A phenylalanine in a loop of the target sits at the hub of this binding site, between a set of helices and a sheet whose edge strand offers backbone hydrogen bonds. The target is a YvlB N-terminal domain-containing protein from Oceanithermus, possibly just one domain of it.

Target sequence: MNEERKRILQMLAEGQITTEEAAELIEALGDAPHADAELRPGGPARLLRIYVHDPEDATEVKVNLPLALARFALKFIPEEQRAQIAEAGFDLDELLASLKSETPEGRLVELEQADGTRVIIEVV

The starting design was a 65-residue minibinder: SEEEARELAALKFLPPSMRRHLERRVDEIEREEGIRFTPRERRRMILRLVIRAGKDIAEALAEAQ

Predicted starting complex, target first:
């Protein structure tokens, strides 16, 4: 039994997640999402992708997570980090609501500036 | 007007509730600092807040991996 499945089952046993949530997470892990998804992007829109590029401070961050895992991870971001994000002006509850609804284009946030700054949050 | 259109095009998609949240945050900054932003300055503030929030969210999710 691998480590990822053990952690999910432990959270279920502790009552931190429901049986449906645990099943979703285990199914997402079985899809082997990270390395192969990068090489074979033609799968259905099942990944949360976040790309941030800020040339001002040389920031470049890429996140590719199976959607079920992303929804779970967003739900359990520690309160201190949630407060920090909310102070910057973003509401994680609104982001989660957007992830739970169907979007026609799969993009939730798109920003691009002439200086090369980019912020993209999308479901692929 | 042309520059205003370019600034609006920079933020191509944002849920309306999140946009309202950002507008409130800019209002708070004006009050705290005792200043009044022009409409152009308000739009630039909103863009910077989206960039900062995007960074914070991406970093939080990267740590969860």
């Amino acid at each position: 039994m691998n480590e990822e499945r053990k952690r999910i089952l432990q959270m279920l046993a502790e009552g931190q997640i429901t049986t449906e949530e645990a099943a979703e997470l285990i199914e997402a892990l079985g899809d082997a999402p990270h390395a192969d998804a990068e090489l074979r992007p033609g799968g259905p829109a099942r990944l949360l992708r976040i790309y941030v590029h800020d040339p001002e401070d040389a920031t470049e961050v890429k996140v590719n997570l199976p959607l079920a895992l992303a929804r779970f991870a967003l739900k359990f971001i520690p309160e201190e980090q949630r407060a920090q994000i909310a102070e910057a002006g973003f509401d994680l509850d609104e982001l989660l609501a957007s992830l739970k609804s169907e979007t026609p284009e799969g993009r939730l946030v798109e920003l691009e500036q002439a200086d090369g700054t980019r912020v993209i949050i999308e479901v692929v | 007007s042309e520059e205003e259109a370019r600034e609006l095009a920079a933020l191509k998609f944002l849920p309306p509730s999140m946009r309202r949240h950002l507008e409130r945050r800019v209002d708070e900054i004006e009050r705290e600092e005792g200043i009044r932003f022009t409409p152009r300055e308000r739009r630039r503030m909103i863009l910077r807040l989206v960039i900062r929030a995007g960074k914070d969210i991406a970093e939080a999710l990267a740590e969860a991996q």

All structures and binding changes here came from a computational model assessing predicted interfaces, and none was measured. That phenylalanine, target F90, initially touched residues from the binder's short strand and its second and third helices. Each round made one or two substitutions in the running best.

When K55Y was introduced in the first round, the result was looser predicted binding. Binder K55, on the third helix, had packed against target V52 and T59 and formed salt bridges with target D54 and D57. The variant could not be placed reliably on the target, plausibly because a neutral tyrosine cannot replace a positive charge between two aspartates.

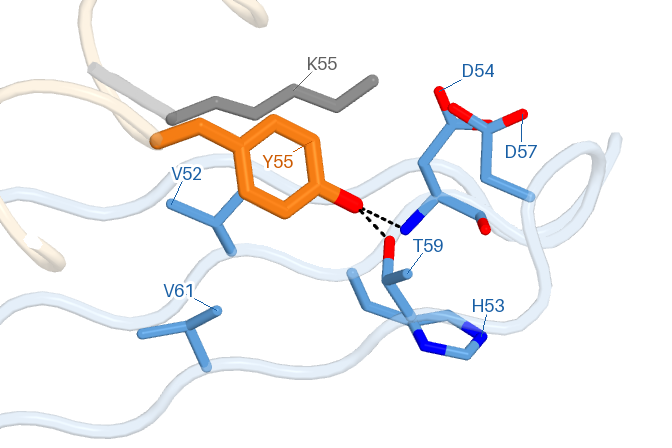
K55Y near target V52, D54, D57 and T59, with the old side chain gray, the new one orange and target residues blue. These views use one predicted model apiece and draw its polar contacts as dashes; the text counts only contacts that most of the models share.

Here is what K12R+V50F did in round two: it lowered predicted affinity. Binder K12 had paired with target E110 through both backbone and charge, while binder V50 had rested on target F90 and L111. No dependable binding geometry emerged. Arginine keeps the charge, so crowding by the new phenylalanine is a tempting explanation, but neither change was tested alone.

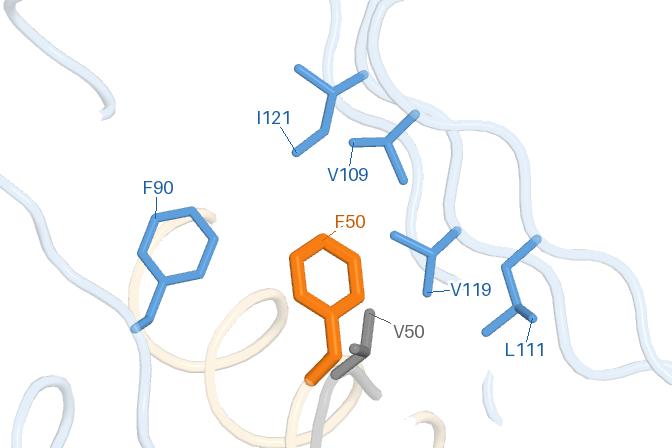
V50F beside target F90, V109, L111, V119 and I121.

Once the binder carried F13Y+I57L in round three, its predicted affinity rose. On the binder's strand, Y13 kept the backbone bond to target E110 and the contact with R107, and added L108. On the third helix, L57 still touched target I85 and F90 but exchanged L92 for I50. These conservative changes may have refined the fit enough to outweigh two polar contacts lost elsewhere. Both were carried forward.

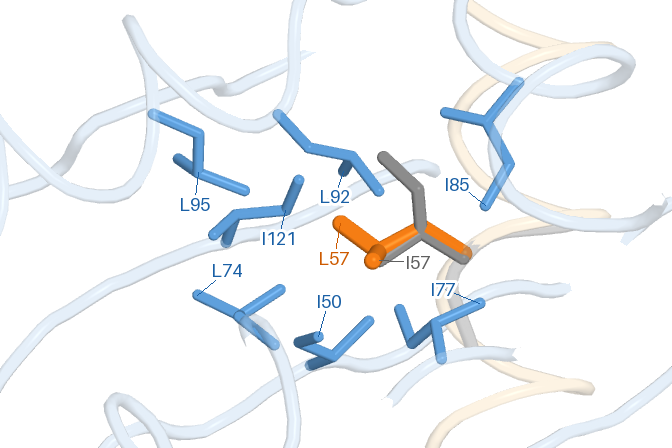
I57L among target I50, L74, I77, I85, L92 and L95.

In round four, L61I left the design a weaker predicted binder. Binder L61 had packed against target V63, A73 and L74, and isoleucine kept only V63 and L74. The two side chains are equal in size, so shape probably mattered: branching next to the backbone seems less suited to spanning the gap between the target's sheet and helix.

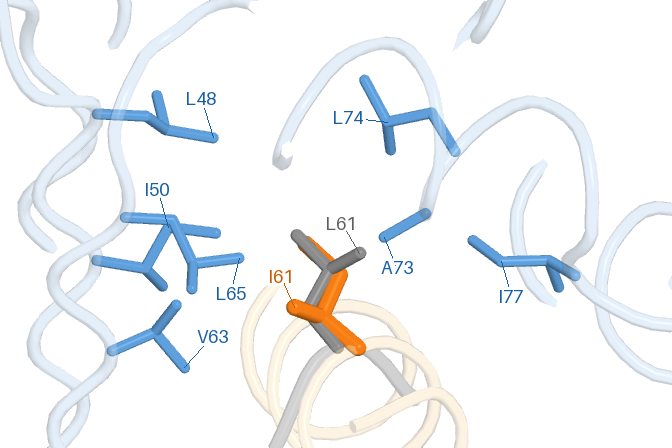
L61I near target V63, L65, A73 and L74.

Predicted binding strength for the A58V variant of round five was lower than for the running best. Binder A58 had lain against target V52 and V61. Valine reached I50, V61 and V63, but binder D56, L61 and Q65 each lost a contact. Despite some gains elsewhere, the extra bulk apparently shifted the third helix out of its preferred seat.

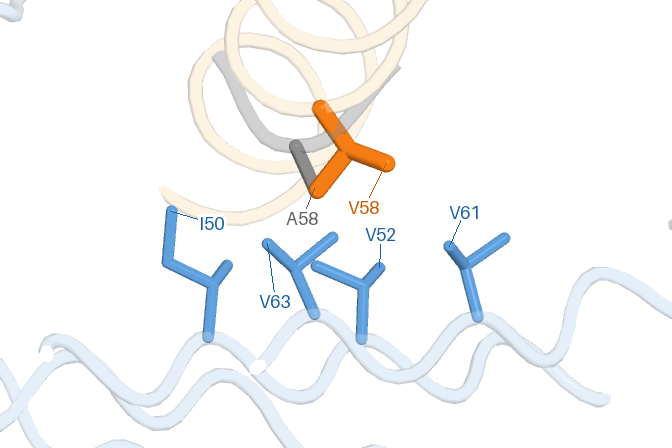
A58V against target I50, V52, V61 and V63.

Introducing K12Y+H21F in round six gave looser modelled binding. In the running best, binder K12 formed a salt bridge with target E112, and binder H21, on the second helix, touched target G89. The variant had no trustworthy placement. Removing a positive charge beside two glutamates could have been costly, though the phenylalanine may also have fitted poorly.

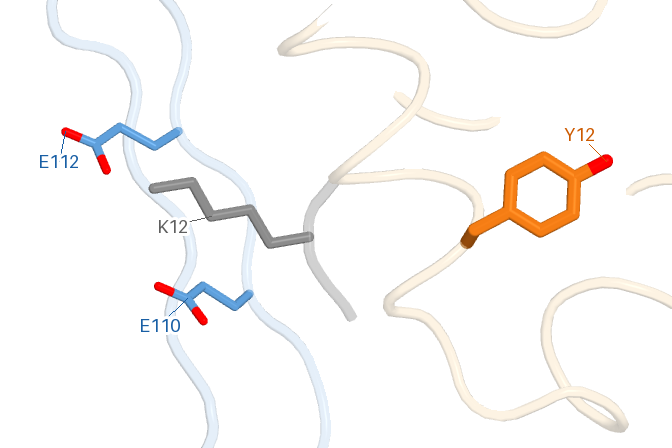
K12Y beside target E110 and E112, with the variant laid onto the earlier design's pose.

The effect of R52Y+E63L in round seven was to lower predicted affinity sharply. Binder R52 had packed on target A88, and binder E63 had only grazed target Q81. The model found no convincing complex, and such modest contacts do not explain so large a loss.

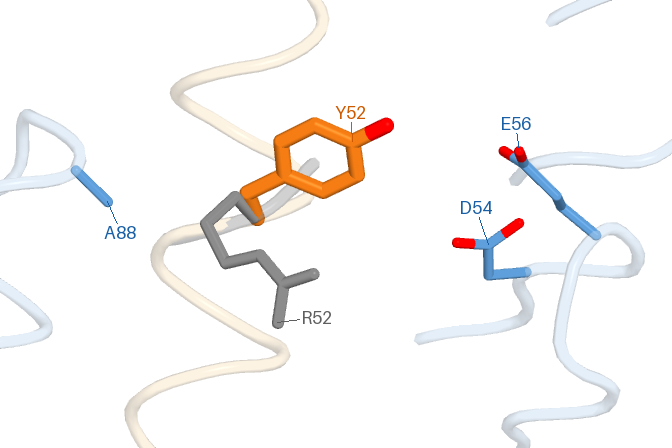
R52Y near target D54, E56 and A88, with the variant laid onto the earlier design's pose.

With A10V+L14M in round eight, the binder's expected affinity fell. Binder A10, at the end of the first helix, had made a backbone hydrogen bond with target E112. Valine lost that bond and packed on target L111 instead, while M14 touched target V109 just as leucine had. The shortened backbone pairing is the most visible cost, although the two changes were not separated.

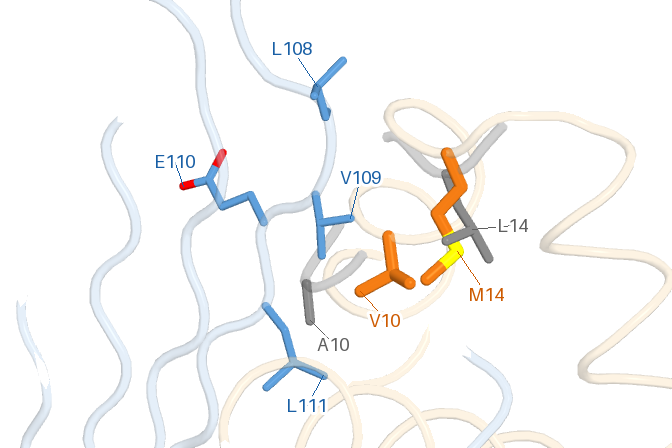
A10V+L14M along target L108, V109, E110 and L111, with the old binder laid onto the new pose.

In round nine, P15S+M18I made the design a stronger predicted binder. Binder P15, in the loop after the strand, had merely packed on target L108. Serine kept that contact and added a backbone hydrogen bond to it. Proline has no amide hydrogen to donate, so replacing it probably let the strand pairing extend. Meanwhile, binder position 18 moved from target L95 to F90, L108 and V109, a hydrophobic cluster well suited to isoleucine. Either change could have helped, and both were kept.

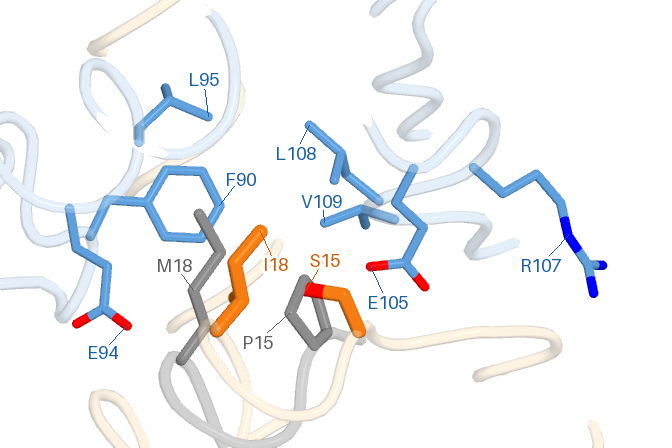
P15S+M18I near target F90, L95, E105, L108 and V109.

For the D56L variant of round ten, computed binding strength was higher than for the running best. Binder D56 had scarcely reached target Q84 and I85, whereas leucine packed against both. A nonpolar side chain likely suits this face of the target helix better than a carboxylate with no charged partner. Binder Q65 also gained hydrogen bonds to the backbone of target K62 and N64. D56L joined the running best.

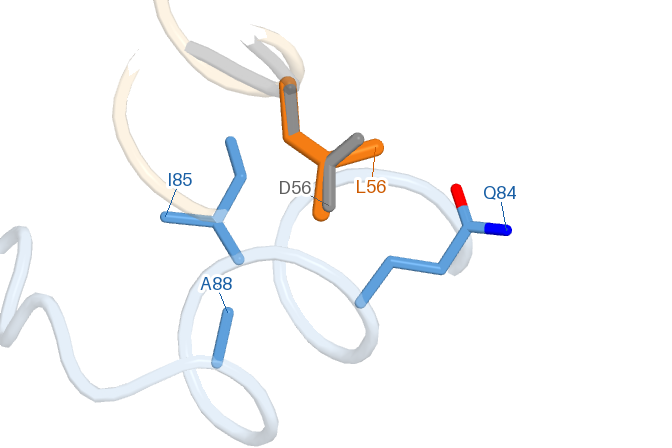
D56L against target Q84, I85 and A88.

When A10M+V50K was introduced in round eleven, predicted binding became much looser. Binder A10 had bonded to the backbone of target E112 and touched Q113, and binder V50 had packed on target L111 and V119. The variant could not be docked with confidence. Burying a lysine against those hydrophobic residues is a likely penalty, though methionine may have contributed.

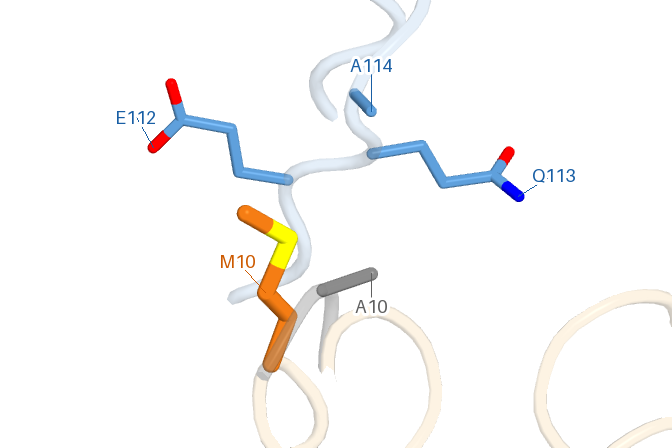
A10M beside target E112, Q113 and A114.

Here is what K12R+G54D did in round twelve: it cut predicted affinity steeply. Binder K12 had lain along target E110, and binder G54 had faced target V52, F90 and V119, hardly touching them. No reliable complex was obtained. A glycine with few contacts can still be in a tight spot, and aspartate would bring both bulk and charge into these nonpolar surroundings. However, K12R had now appeared in two unfavorable pairs, so it could not be cleared.

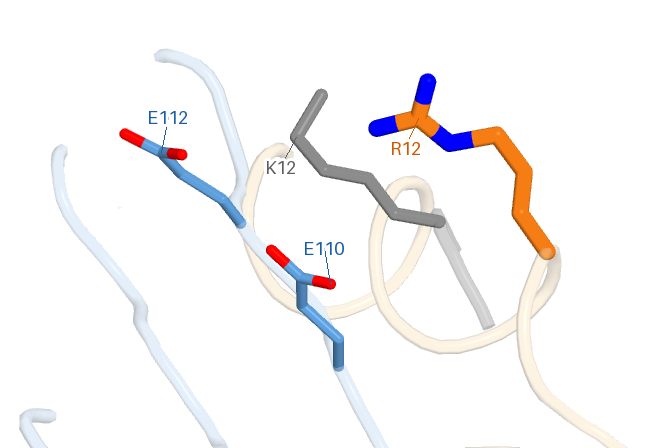
K12R beside target E110 and E112, with the variant laid onto the earlier design's pose.

Once the binder carried H21M+A53G in round thirteen, its modelled affinity rose. Binder H21 had hydrogen-bonded to target D91 and packed on D91 and E94. Methionine gave up the bond but kept the packing and extended it to F90 and L95, as a flexible nonpolar chain can. Glycine at binder position 53 largely withdrew from target A88 and F90, perhaps making room. Elsewhere, binder R24 gained a salt bridge with target E94, and binder S15 a hydrogen bond with target E105. The pair was carried forward, with the credit undivided.

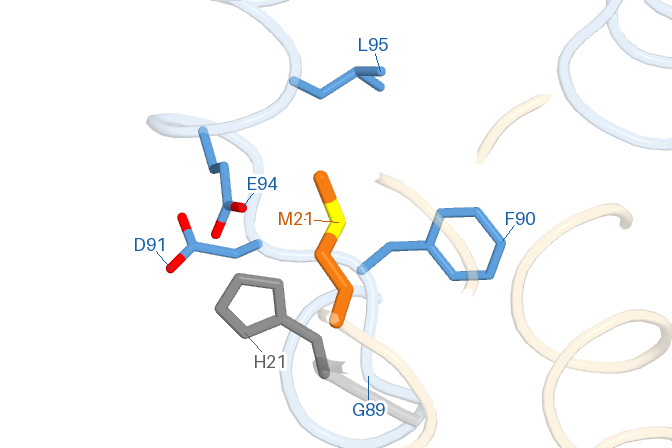
H21M near target G89, F90, D91, E94 and L95.

In round fourteen, A10L+Y13D left the design a weaker binder by prediction. Binder L10 preserved the backbone bond to target E112 and added packing there. Binder D13 kept its backbone bond to target E110 and its contact with R107, but lost L108. Giving up the ring and placing a negative charge by an acidic strand may have outweighed any benefit from leucine.

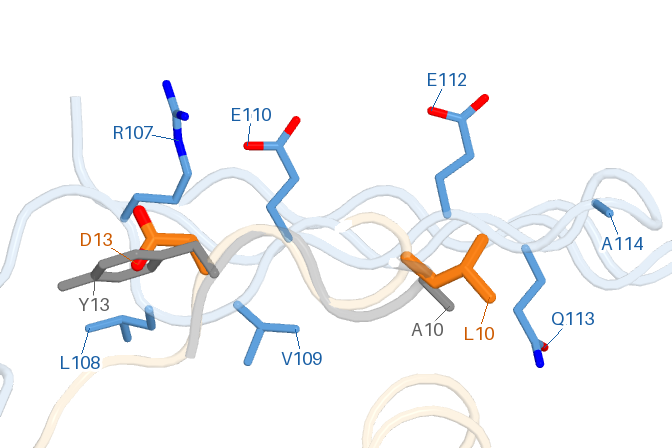
A10L+Y13D along target R107, L108, E110, E112 and Q113.

Expected binding strength for the I18D+E59D variant of round fifteen was far lower than for the running best. Binder I18 had packed on target F90 and V109, while binder E59 only brushed target T59 and V61. The model could not settle on a pose. Putting a carboxylate into the hydrophobic cluster seems a likelier cause than shortening a peripheral acid.

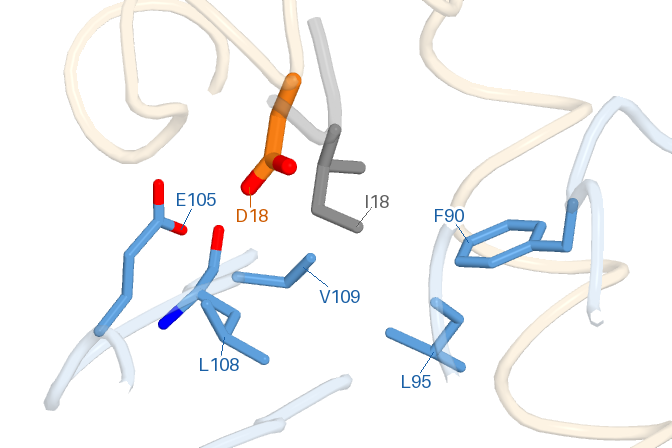
I18D near target F90, L95, L108 and V109, with the variant laid onto the earlier design's pose.

Introducing L14Q+L49Y in round sixteen gave roughly steady predicted binding. Binder L14 by then made only glancing contact with target L108 and V109, and glutamine retained a light touch on L108. Binder Y49 packed on target A88 as leucine had. Both positions appeared tolerant, unless opposing effects cancelled, and the running best stayed as it was.

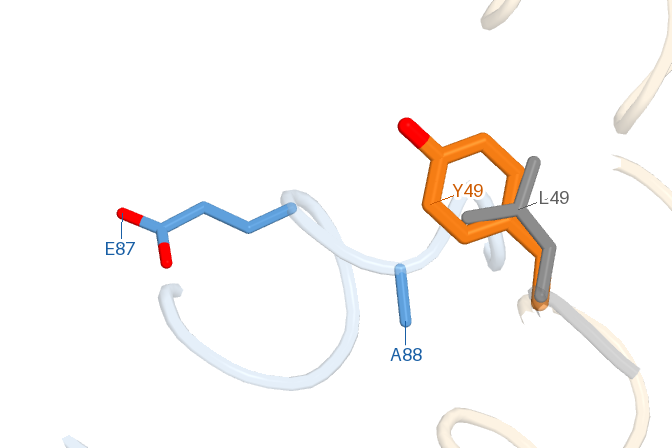
L49Y beside target E87 and A88.

The effect of R24Y+G54R in round seventeen was a large drop in predicted affinity. Tyrosine removed the charge that binder R24 had paired with target E94, and arginine put a long, charged chain where binder G54 faced target V52, F90 and V119. No credible placement remained. Both replacements tried at position 54 accompanied large losses, which suggests little tolerance there, though neither was made alone.

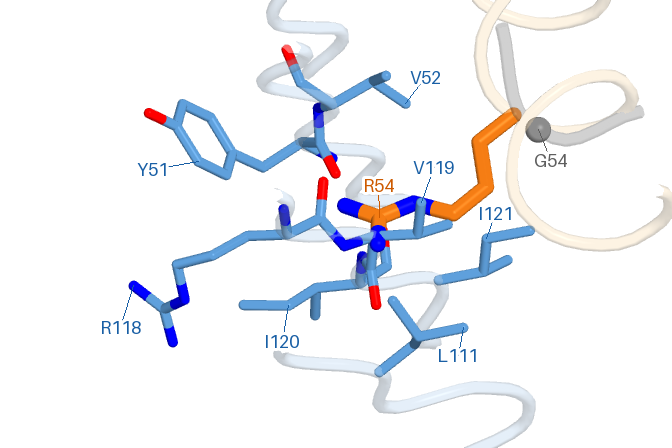
G54R near target V52, L111, V119 and I121, with the variant laid onto the earlier design's pose.

The overall best was the design from round thirteen, carrying F13Y+P15S+M18I+H21M+A53G+D56L+I57L. It had a confidently modelled interface and was predicted to bind far better than the start.

Final sequence: SEEEARELAALKYLSPSIRRMLERRVDEIEREEGIRFTPRERRRMILRLVIRGGKLLAEALAEAQ

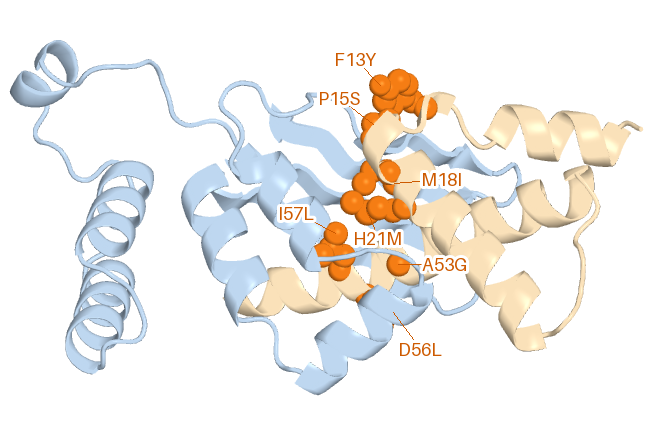
The whole final complex, with the target pale blue, the binder pale orange and side chains that differ from the start as orange spheres.

For this target, the predictions favor a binder that pairs its backbone with target L108, E110 and E112, through binder S15, K12, Y13 and A10. They also favor nonpolar side chains around target F90 and the neighboring sheet, supplied by binder I18, M21, L22, V50, I51 and L57. Single substitutions gave the clearest guidance, all on the binder's third helix: lysine at 55 for target D54 and D57, leucine at 56 for target Q84 and I85, a small alanine at 58, and leucine rather than isoleucine at 61.

The paired substitutions support more tentative advice: keep alanine at binder position 10, lysine at 12, an aromatic ring at 13, arginine at 24 opposite target E94, and glycine at 54. The predictions argue for avoiding proline at binder position 15, charges at 18, 50 or 54, and extra bulk at 50 or 58, where the third helix lies close against the target.